# Nanobody replacements against Flavobacteriaceae DNA topoisomerase IV

The target was DNA topoisomerase IV from Flavobacteriaceae, and the sequence used may represent a single domain. The site lay across several strands and adjoining loops, mixing aliphatic side chains with threonines and a few ionizable residues.

Target sequence: MKKIILLFCAFAMASCYEAKHDCTDFKTGKFVSEVTINGVKKSTTSIRTDALVIETYEGKTDTATIRWVNDCEYILQKLHPKNMAEKQAISIRILTTLEKKYTFEFGIVGSDARQKGTATQIN

Starting nanobody: QLQLVESGGGLVQAGGSMRLSCAASRNIYIVLMGWHRQAPGKQRELVAKIEADRTKYADSVKGRFTISRDNTKNTVYLQMNSLKVEDTAVYYCAAKDFLRDKTYWGQGTQVTVSS

Computed backbone of the complex, before any changes:
Amino acid sequence: MKKIILLFCAFAMASCYEAKHDCTDFKTGKFVSEVTINGVKKSTTSIRTDALVIETYEGKTDTATIRWVNDCEYILQKLHPKNMAEKQAISIRILTTLEKKYTFEFGIVGSDARQKGTATQIN
Amino acid sequence: QLQLVESGGGLVQAGGSMRLSCAASRNIYIVLMGWHRQAPGKQRELVAKIEADRTKYADSVKGRFTISRDNTKNTVYLQMNSLKVEDTAVYYCAAKDFLRDKTYWGQGTQVTVSS
């Protein structure tokens, strides 16, 4: 058994590979996001600027303002909400990052309900 | 497809004020709007930009220049106070439409600051 080697590699990996929040790498760019709702994957393409997110879903474009509350958490507010539900702000928290990908959770601001997704930066 | 028309330039004495206007042919709220300038013999440089409610300024104009927007008139303004001779340049309005991945430029307006 290579317990001493495994223990050393585990400690070394924790020290060398401990996840840092590289969330600032994802402040702007082009993204493809995926969320699974009721077993169905939904994919959205977005353009993220310093102040806006322009999302395209099933050929339709929508725009929200973006505000970063810290390096890894941002708030979206739809610019032209079509109903009362769309007037609610959405909080997004980046959970993990790796290269051009990140995982996130999101929900209505003030709600405990959260859903998860993944995003890939495609520039 | 997006047309920009600048106005408001001219001659002004150092220490004076001037306001530039840039009228756009359509809604500009989701468009990155900016003012650039080019002095003789120099490269064009960003002066100020606005996107939604966010603004940014070149260090050389902070505290003296203010960019603002009136969405009902599709117009962006550059208020220039405490003008200096080194502010003499052609000022260009620019718009970046991220959805179309296209940048539009106005024709430019001359600002001349005399001592």

All structures and binding outcomes were computed, and none was measured. Residues are numbered sequentially along each chain, without an antibody numbering scheme, and belong to the nanobody unless marked as the target's.

The target's strands supplied Ile47, Leu52, Ile54, Thr63, Thr65, Ile66 and Arg67 to the site, and its loops supplied Thr49, Asp50, Ala51, Leu79 and His80. Each round was built on, and compared with, the best design so far, called the baseline.

## Round 1: Lys49→Arg

Lys49 in CDR2, which had no persistent target contact, became arginine. Predicted binding was about the same, and the baseline stayed. The variant could not be placed reliably on the target, so its contacts were unknown.

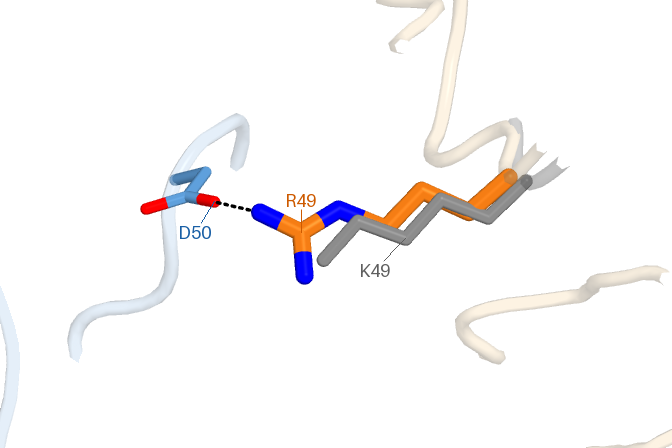
Lys49→Arg near target Asp50, with the old side chain gray, the new one orange and the target residue blue. Throughout, dashed lines are the polar contacts of just the one model drawn; the text counts only contacts that most of the models share.

## Round 2: Val31→Met and Lys49→Asn

Val31 in CDR1 became methionine and Lys49 became asparagine. Neither old residue had steadily touched the target. The pair was predicted to improve binding and became the baseline. The new residues also made no lasting contact, leaving the gain unexplained and their separate roles unresolved.

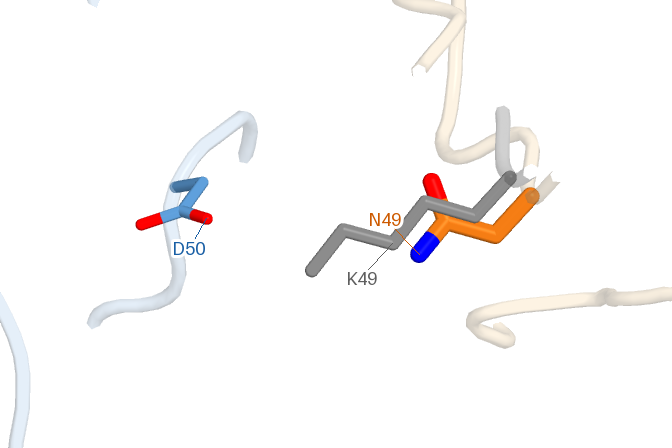
Lys49→Asn near target Asp50.

## Round 3: Asp101→Gln

Asp101 in CDR3, which only grazed target Lys30, became glutamine. The variant was predicted to bind worse and was dropped. Gln101 had no steady partner, and removing the negative charge may have cost a weak attraction to the lysine.

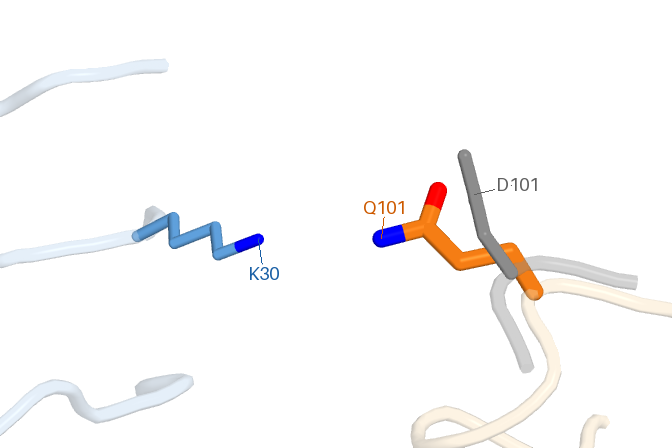
Asp101→Gln with target Lys30.

## Round 4: Tyr29→Asp

Tyr29 in CDR1, which rested against target Leu79, became aspartate. This replacement was predicted to improve binding greatly and was carried forward. Asp29 lay against target His80 and formed a hydrogen bond with it. A carboxylate is a good acceptor for a histidine NH, and this pairing probably suited the loop better than an aromatic ring on leucine.

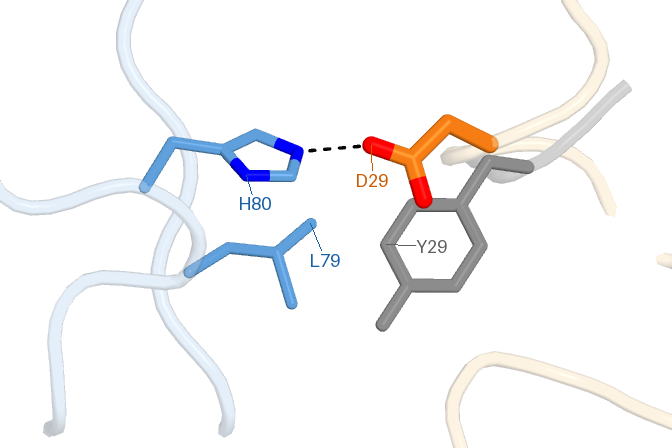
Tyr29→Asp with target Leu79 and His80.

## Round 5: Ala52→Tyr and Phe98→Gln

Ala52 in CDR2, which touched target Leu52, became tyrosine, while Phe98 in CDR3, which lay against target Thr49 and Ile54, became glutamine. Together they were predicted to impair binding, and neither was kept.

Tyr52 met target Thr65 and Leu79 instead of Leu52. Gln98 still reached target Thr49, but neither it nor the nanobody's Leu99 touched target Ile54. Lost hydrophobic packing on the strands was a plausible cause, though the two replacements' effects could not be separated.

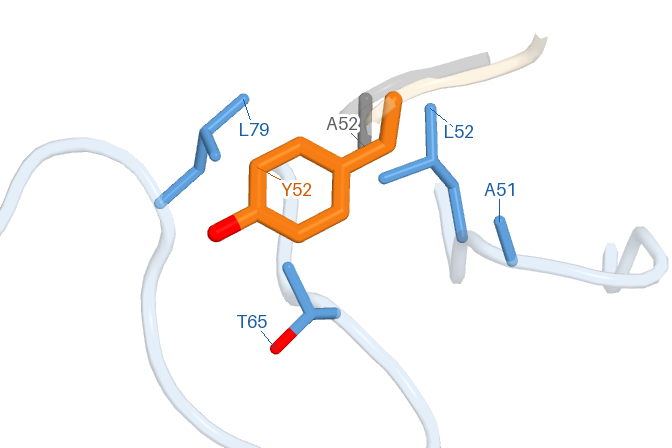
Ala52→Tyr with target Ala51, Leu52, Thr65 and Leu79.

## Round 6: Ala52→Val and Leu99→Ile

Ala52, beside target Leu52, became valine, and Leu99 in CDR3, against target Ile54, became isoleucine. The design was predicted to bind better and became the baseline.

Both positions kept their partners. Ile30 gained contact with target Leu52, while Glu51 lost it and sat near the similarly charged target Asp50. The compact, β-branched side chains may have fitted the aliphatic surface more snugly, but neither was tested alone.

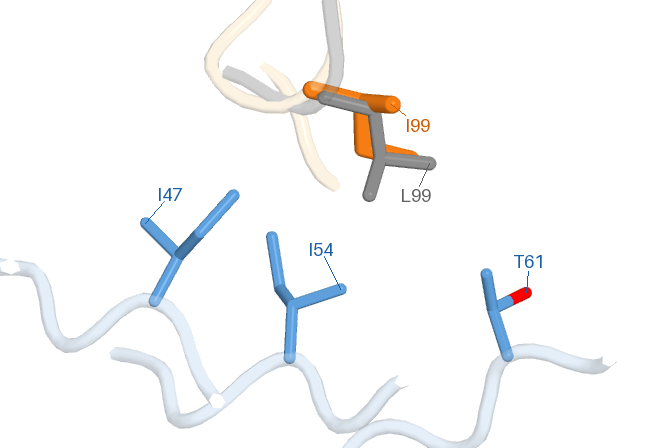
Leu99→Ile with target Ile47, Ile54 and Thr61.

## Round 7: Asp29→Ser and Ile30→Leu

Asp29, hydrogen-bonded to target His80, became serine. Its CDR1 neighbor Ile30, resting on target Leu52 and Thr63, became leucine. The variant was predicted to bind far worse and was discarded. Leu30 retained those partners, whereas Ser29 had no stable contact. Short, uncharged serine probably could not hold the histidine, although leucine's different shape may also have mattered.

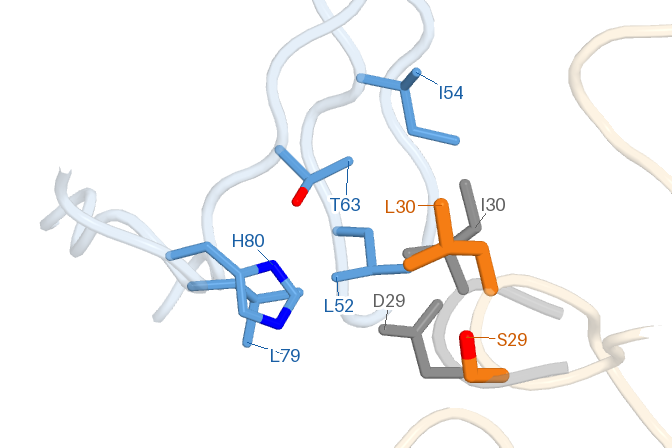
Asp29→Ser and Ile30→Leu with target Leu52, Thr63 and His80.

## Round 8: Asp29→Ala and Ile30→Leu

Asp29, the partner of target His80, became alanine, and Ile30, on target Leu52 and Thr63, again became leucine. The pair was predicted to impair binding severely, so the baseline stood.

Ala29, whose side chain cannot form hydrogen bonds, made no steady contact, and Leu30 touched only target Thr63. Glu51 was no longer near target Asp50, but any relief of repulsion was apparently outweighed by the losses in CDR1.

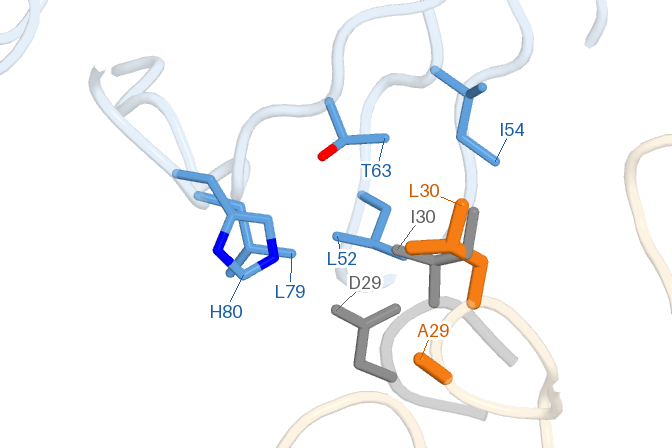
Asp29→Ala and Ile30→Leu with target Leu52, Thr63 and His80.

## Round 9: Asp29→Tyr and Ile30→Thr

Asp29, bonded to target His80, reverted to tyrosine, while Ile30, against target Leu52 and Thr63, became threonine. This design was predicted to bind much worse and was set aside.

Tyr29 returned to target Leu79, Thr30 kept only target Leu52, and Val52 picked up target Ala51. Given round 4, losing the histidine bond likely explained much of the decline, with the smaller, more polar threonine perhaps adding to it.

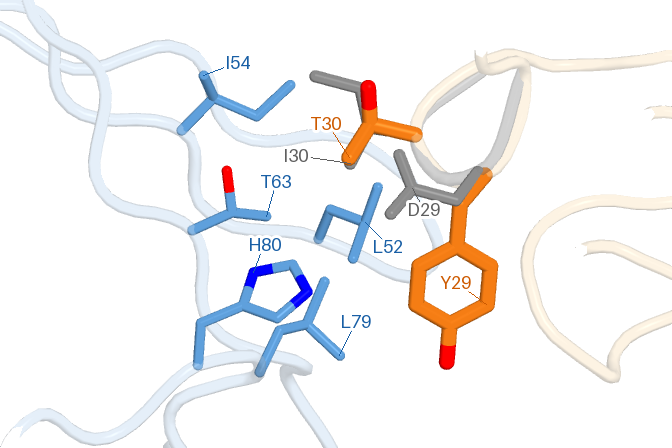
Asp29→Tyr and Ile30→Thr with target Leu52, Thr63, Leu79 and His80.

## Round 10: Asn49→Lys

Asn49, which had no regular target partner, reverted to lysine. Predicted binding was essentially unchanged, and the baseline kept asparagine. Lys49 made no steady contact either, and a salt bridge between Lys56 in CDR2 and target Asp50 disappeared at no evident cost. The result hinted that Met31 lay behind the gain in round 2, though the surrounding sequence had since changed.

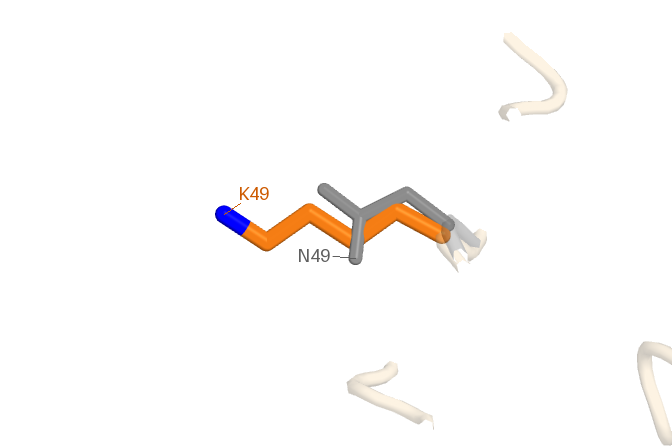
Asn49→Lys, with no target residue near enough to be drawn.

## Round 11: Glu51→Pro

Glu51 in CDR2 became proline. The glutamate had hydrogen-bonded to target Thr49 and rested on target Ala51, close to target Asp50. The replacement was predicted to impair binding greatly and was rejected. No reliable binding arrangement emerged. Proline could not supply the side-chain hydrogen bond and may also have distorted CDR2.

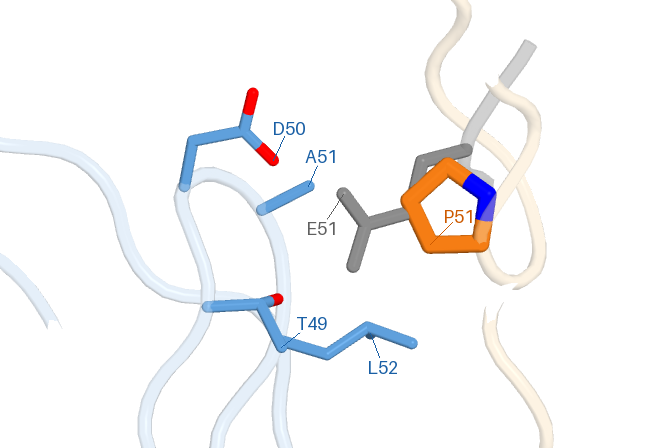
Glu51→Pro with target Thr49, Asp50, Ala51 and Leu52.

## Round 12: Arg54→Tyr

Arg54 in CDR2, which touched target Ala51 and hydrogen-bonded to the backbone of target Asp50 and Ile66, became tyrosine. The variant was predicted to bind worse and was not kept. Tyr54 leaned on target Asp50 without those bonds, and Glu51 no longer sat near that aspartate. Arginine's guanidinium group can bridge backbone carbonyls, a role that tyrosine's hydroxyl probably could not fill.

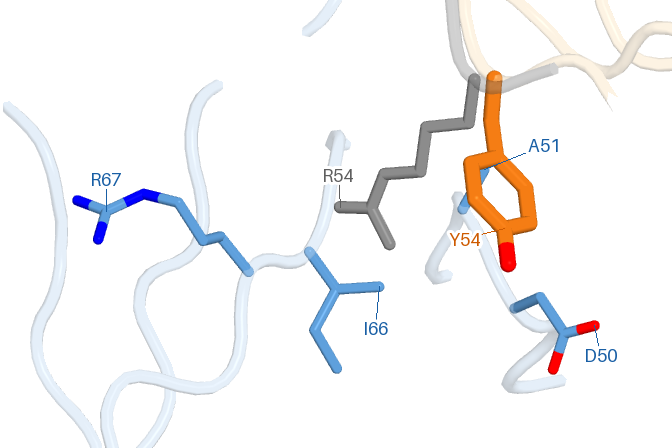
Arg54→Tyr with target Asp50, Ala51, Ile66 and Arg67.

## Round 13: Ile30→Val

Ile30, in contact with target Leu52 and Thr63, was shortened to valine. This was predicted to impair binding, so isoleucine stayed. Val30 touched the same residues, while Glu51 lost its proximity to target Asp50. These contacts did not explain the decline, although the smaller side chain may have filled the space less fully.

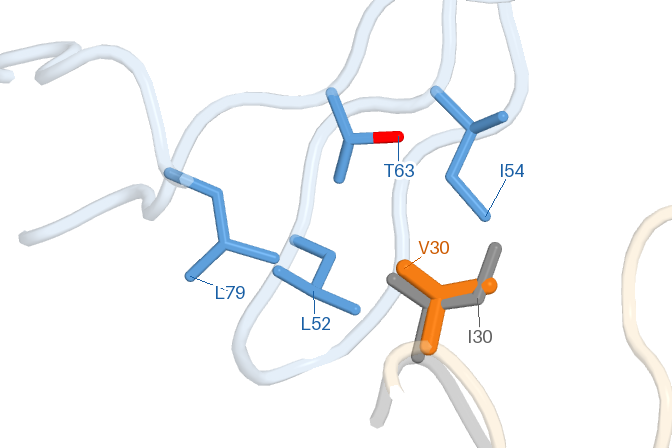
Ile30→Val with target Leu52, Ile54, Thr63 and Leu79.

## Round 14: Glu51→Thr

Glu51, bonded to target Thr49 and lying against target Ala51, became threonine. The design was predicted to bind far worse and was dropped. Its position on the target was uncertain. Threonine can form hydrogen bonds, but presumably lacked the reach or charge to stand in for glutamate.

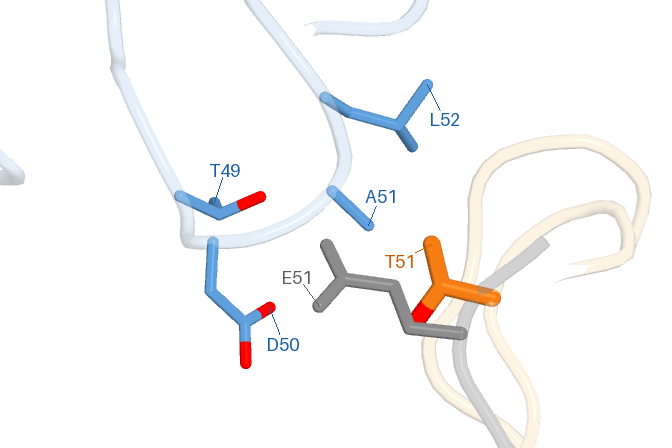
Glu51→Thr with target Thr49, Asp50, Ala51 and Leu52.

## Round 15: Glu51→Leu and Arg54→Lys

Glu51, the partner of target Thr49, became leucine, and Arg54, which bridged the backbone of target Asp50 and Ile66, became lysine. The combination was predicted to impair binding sharply, leaving the baseline in place.

Leu51 settled against target Ala51 and Leu52, and Lys54 against target Asp50 and Ala51, but the hydrogen bonds were gone. Nonpolar contact and a retained positive charge apparently could not compensate, though each replacement's share was unknown.

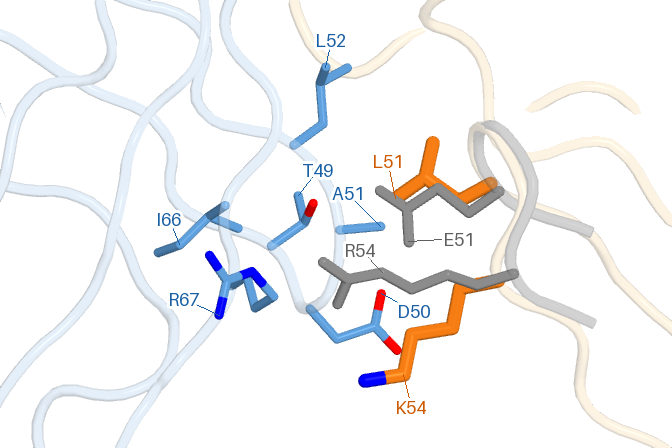
Glu51→Leu and Arg54→Lys with target Thr49, Asp50, Ala51, Leu52 and Ile66.

## Round 16: Glu51→Phe

Phenylalanine replaced Glu51, which had bonded to target Thr49 beside the acidic target Asp50. The variant was predicted to bind much worse and was discarded. The modelled complex was too uncertain to assign contacts. Removing the like charge probably counted for less than losing the hydrogen-bond acceptor.

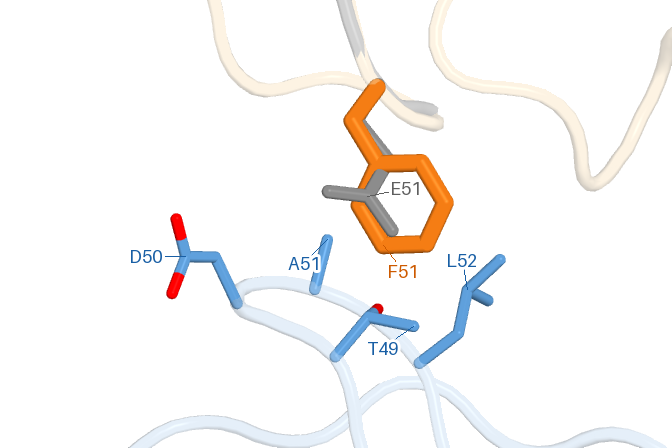
Glu51→Phe, laid onto the earlier design's pose, with target Thr49, Asp50, Ala51 and Leu52.

## Round 17: Glu51→Tyr

Tyrosine replaced Glu51, which had engaged target Thr49 and Ala51. This was predicted to impair binding severely, and glutamate was retained. Again no dependable placement was found, suggesting that a hydroxyl on a bulky ring could not mimic a carboxylate on a flexible chain.

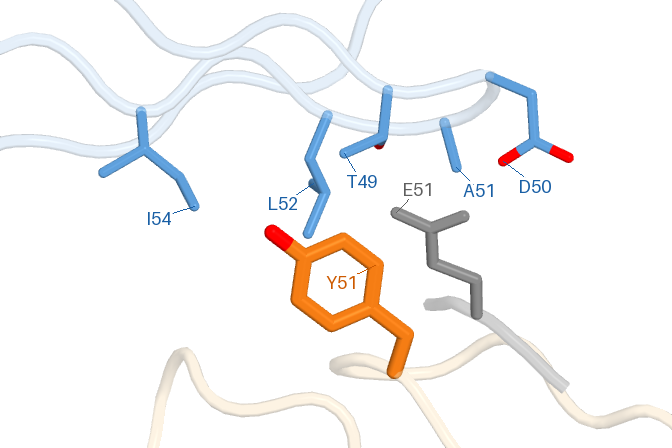
Glu51→Tyr with target Thr49, Asp50, Ala51, Leu52 and Ile54.

## Round 18: Asp29→Gln and Val52→Phe

Asp29, bonded to target His80, became glutamine, and Val52, against target Leu52, became phenylalanine. The design was predicted to bind worse and was not adopted.

Gln29 preserved the histidine bond and added target Leu79, while Phe52 spread over target Leu52, Thr65 and Leu79. The broader contact did not account for the decline. Either the missing charge at position 29 or the aromatic bulk at 52, as perhaps in round 5, could have been responsible.

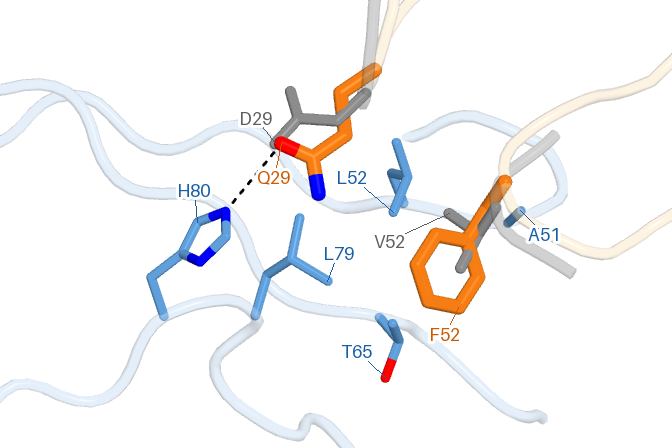
Asp29→Gln and Val52→Phe with target Leu52, Thr65, Leu79 and His80.

## Round 19: Phe98→Gln

Phe98, resting on target Thr49, became glutamine. On its own this replacement was predicted to impair binding, and it was not carried forward. Gln98 still touched target Thr49, Glu51 gained a hydrogen bond to the backbone of target Ala51, and Ile99 reached target Ile47. These additions left the decline unexplained, but the ring may have covered the surface better than a flexible amide.

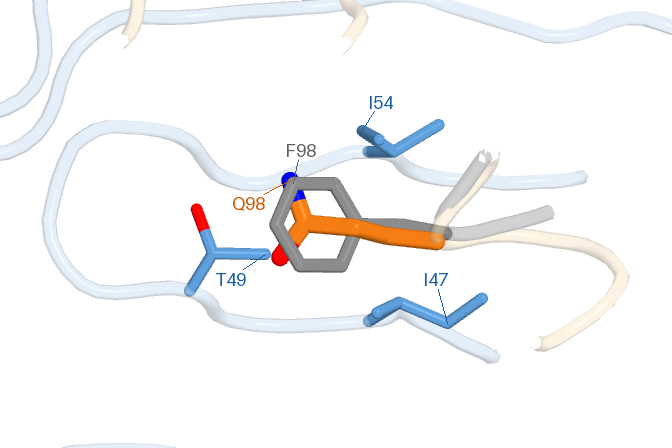
Phe98→Gln with target Ile47, Thr49 and Ile54.

## Final design: Tyr29→Asp, Val31→Met, Lys49→Asn, Ala52→Val and Leu99→Ile

The best design was the baseline from round 6. It was predicted to bind far better than the starting nanobody, and its interface was modelled with confidence.

Final nanobody: QLQLVESGGGLVQAGGSMRLSCAASRNIDIMLMGWHRQAPGKQRELVANIEVDRTKYADSVKGRFTISRDNTKNTVYLQMNSLKVEDTAVYYCAAKDFIRDKTYWGQGTQVTVSS

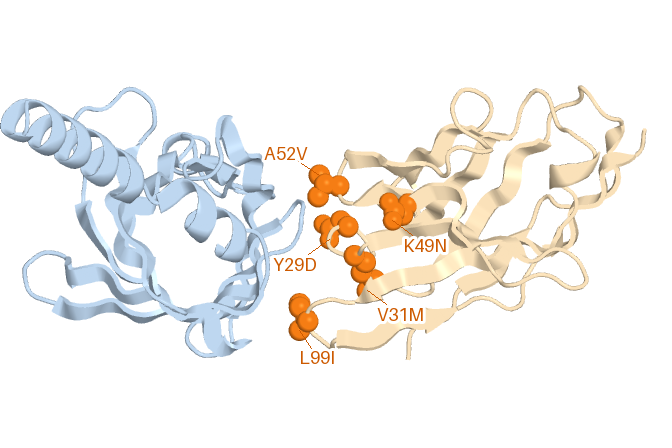
The whole final complex, with the target pale blue, the nanobody pale orange and the side chains that differ from the start as orange spheres.

## What the predictions favored

The predictions favored specific hydrogen bonds around a compact hydrophobic patch. Asp29 paired with target His80, Glu51 with target Thr49, and Arg54 with the backbone of target Asp50 and Ile66. Aspartate at 29 gave the largest predicted gain, and every design lacking Glu51 fared far worse, even though that glutamate sat beside another acid.

On the strands, the preferred side chains were β-branched and aliphatic: Ile30 on target Leu52 and Thr63, Val52 on target Leu52, and Ile99 on target Ile54, the last two supported only as a pair. Aromatic Phe98 and acidic Asp101 were each favored over glutamine. Position 49 and the Lys56 salt bridge seemed to matter little, while Met31 may have helped indirectly.

The predictions argued against giving up those hydrogen bonds for extra packing, removing Glu51 to relieve repulsion, or shortening Ile30. More tentatively, they also disfavored an aromatic ring at position 52.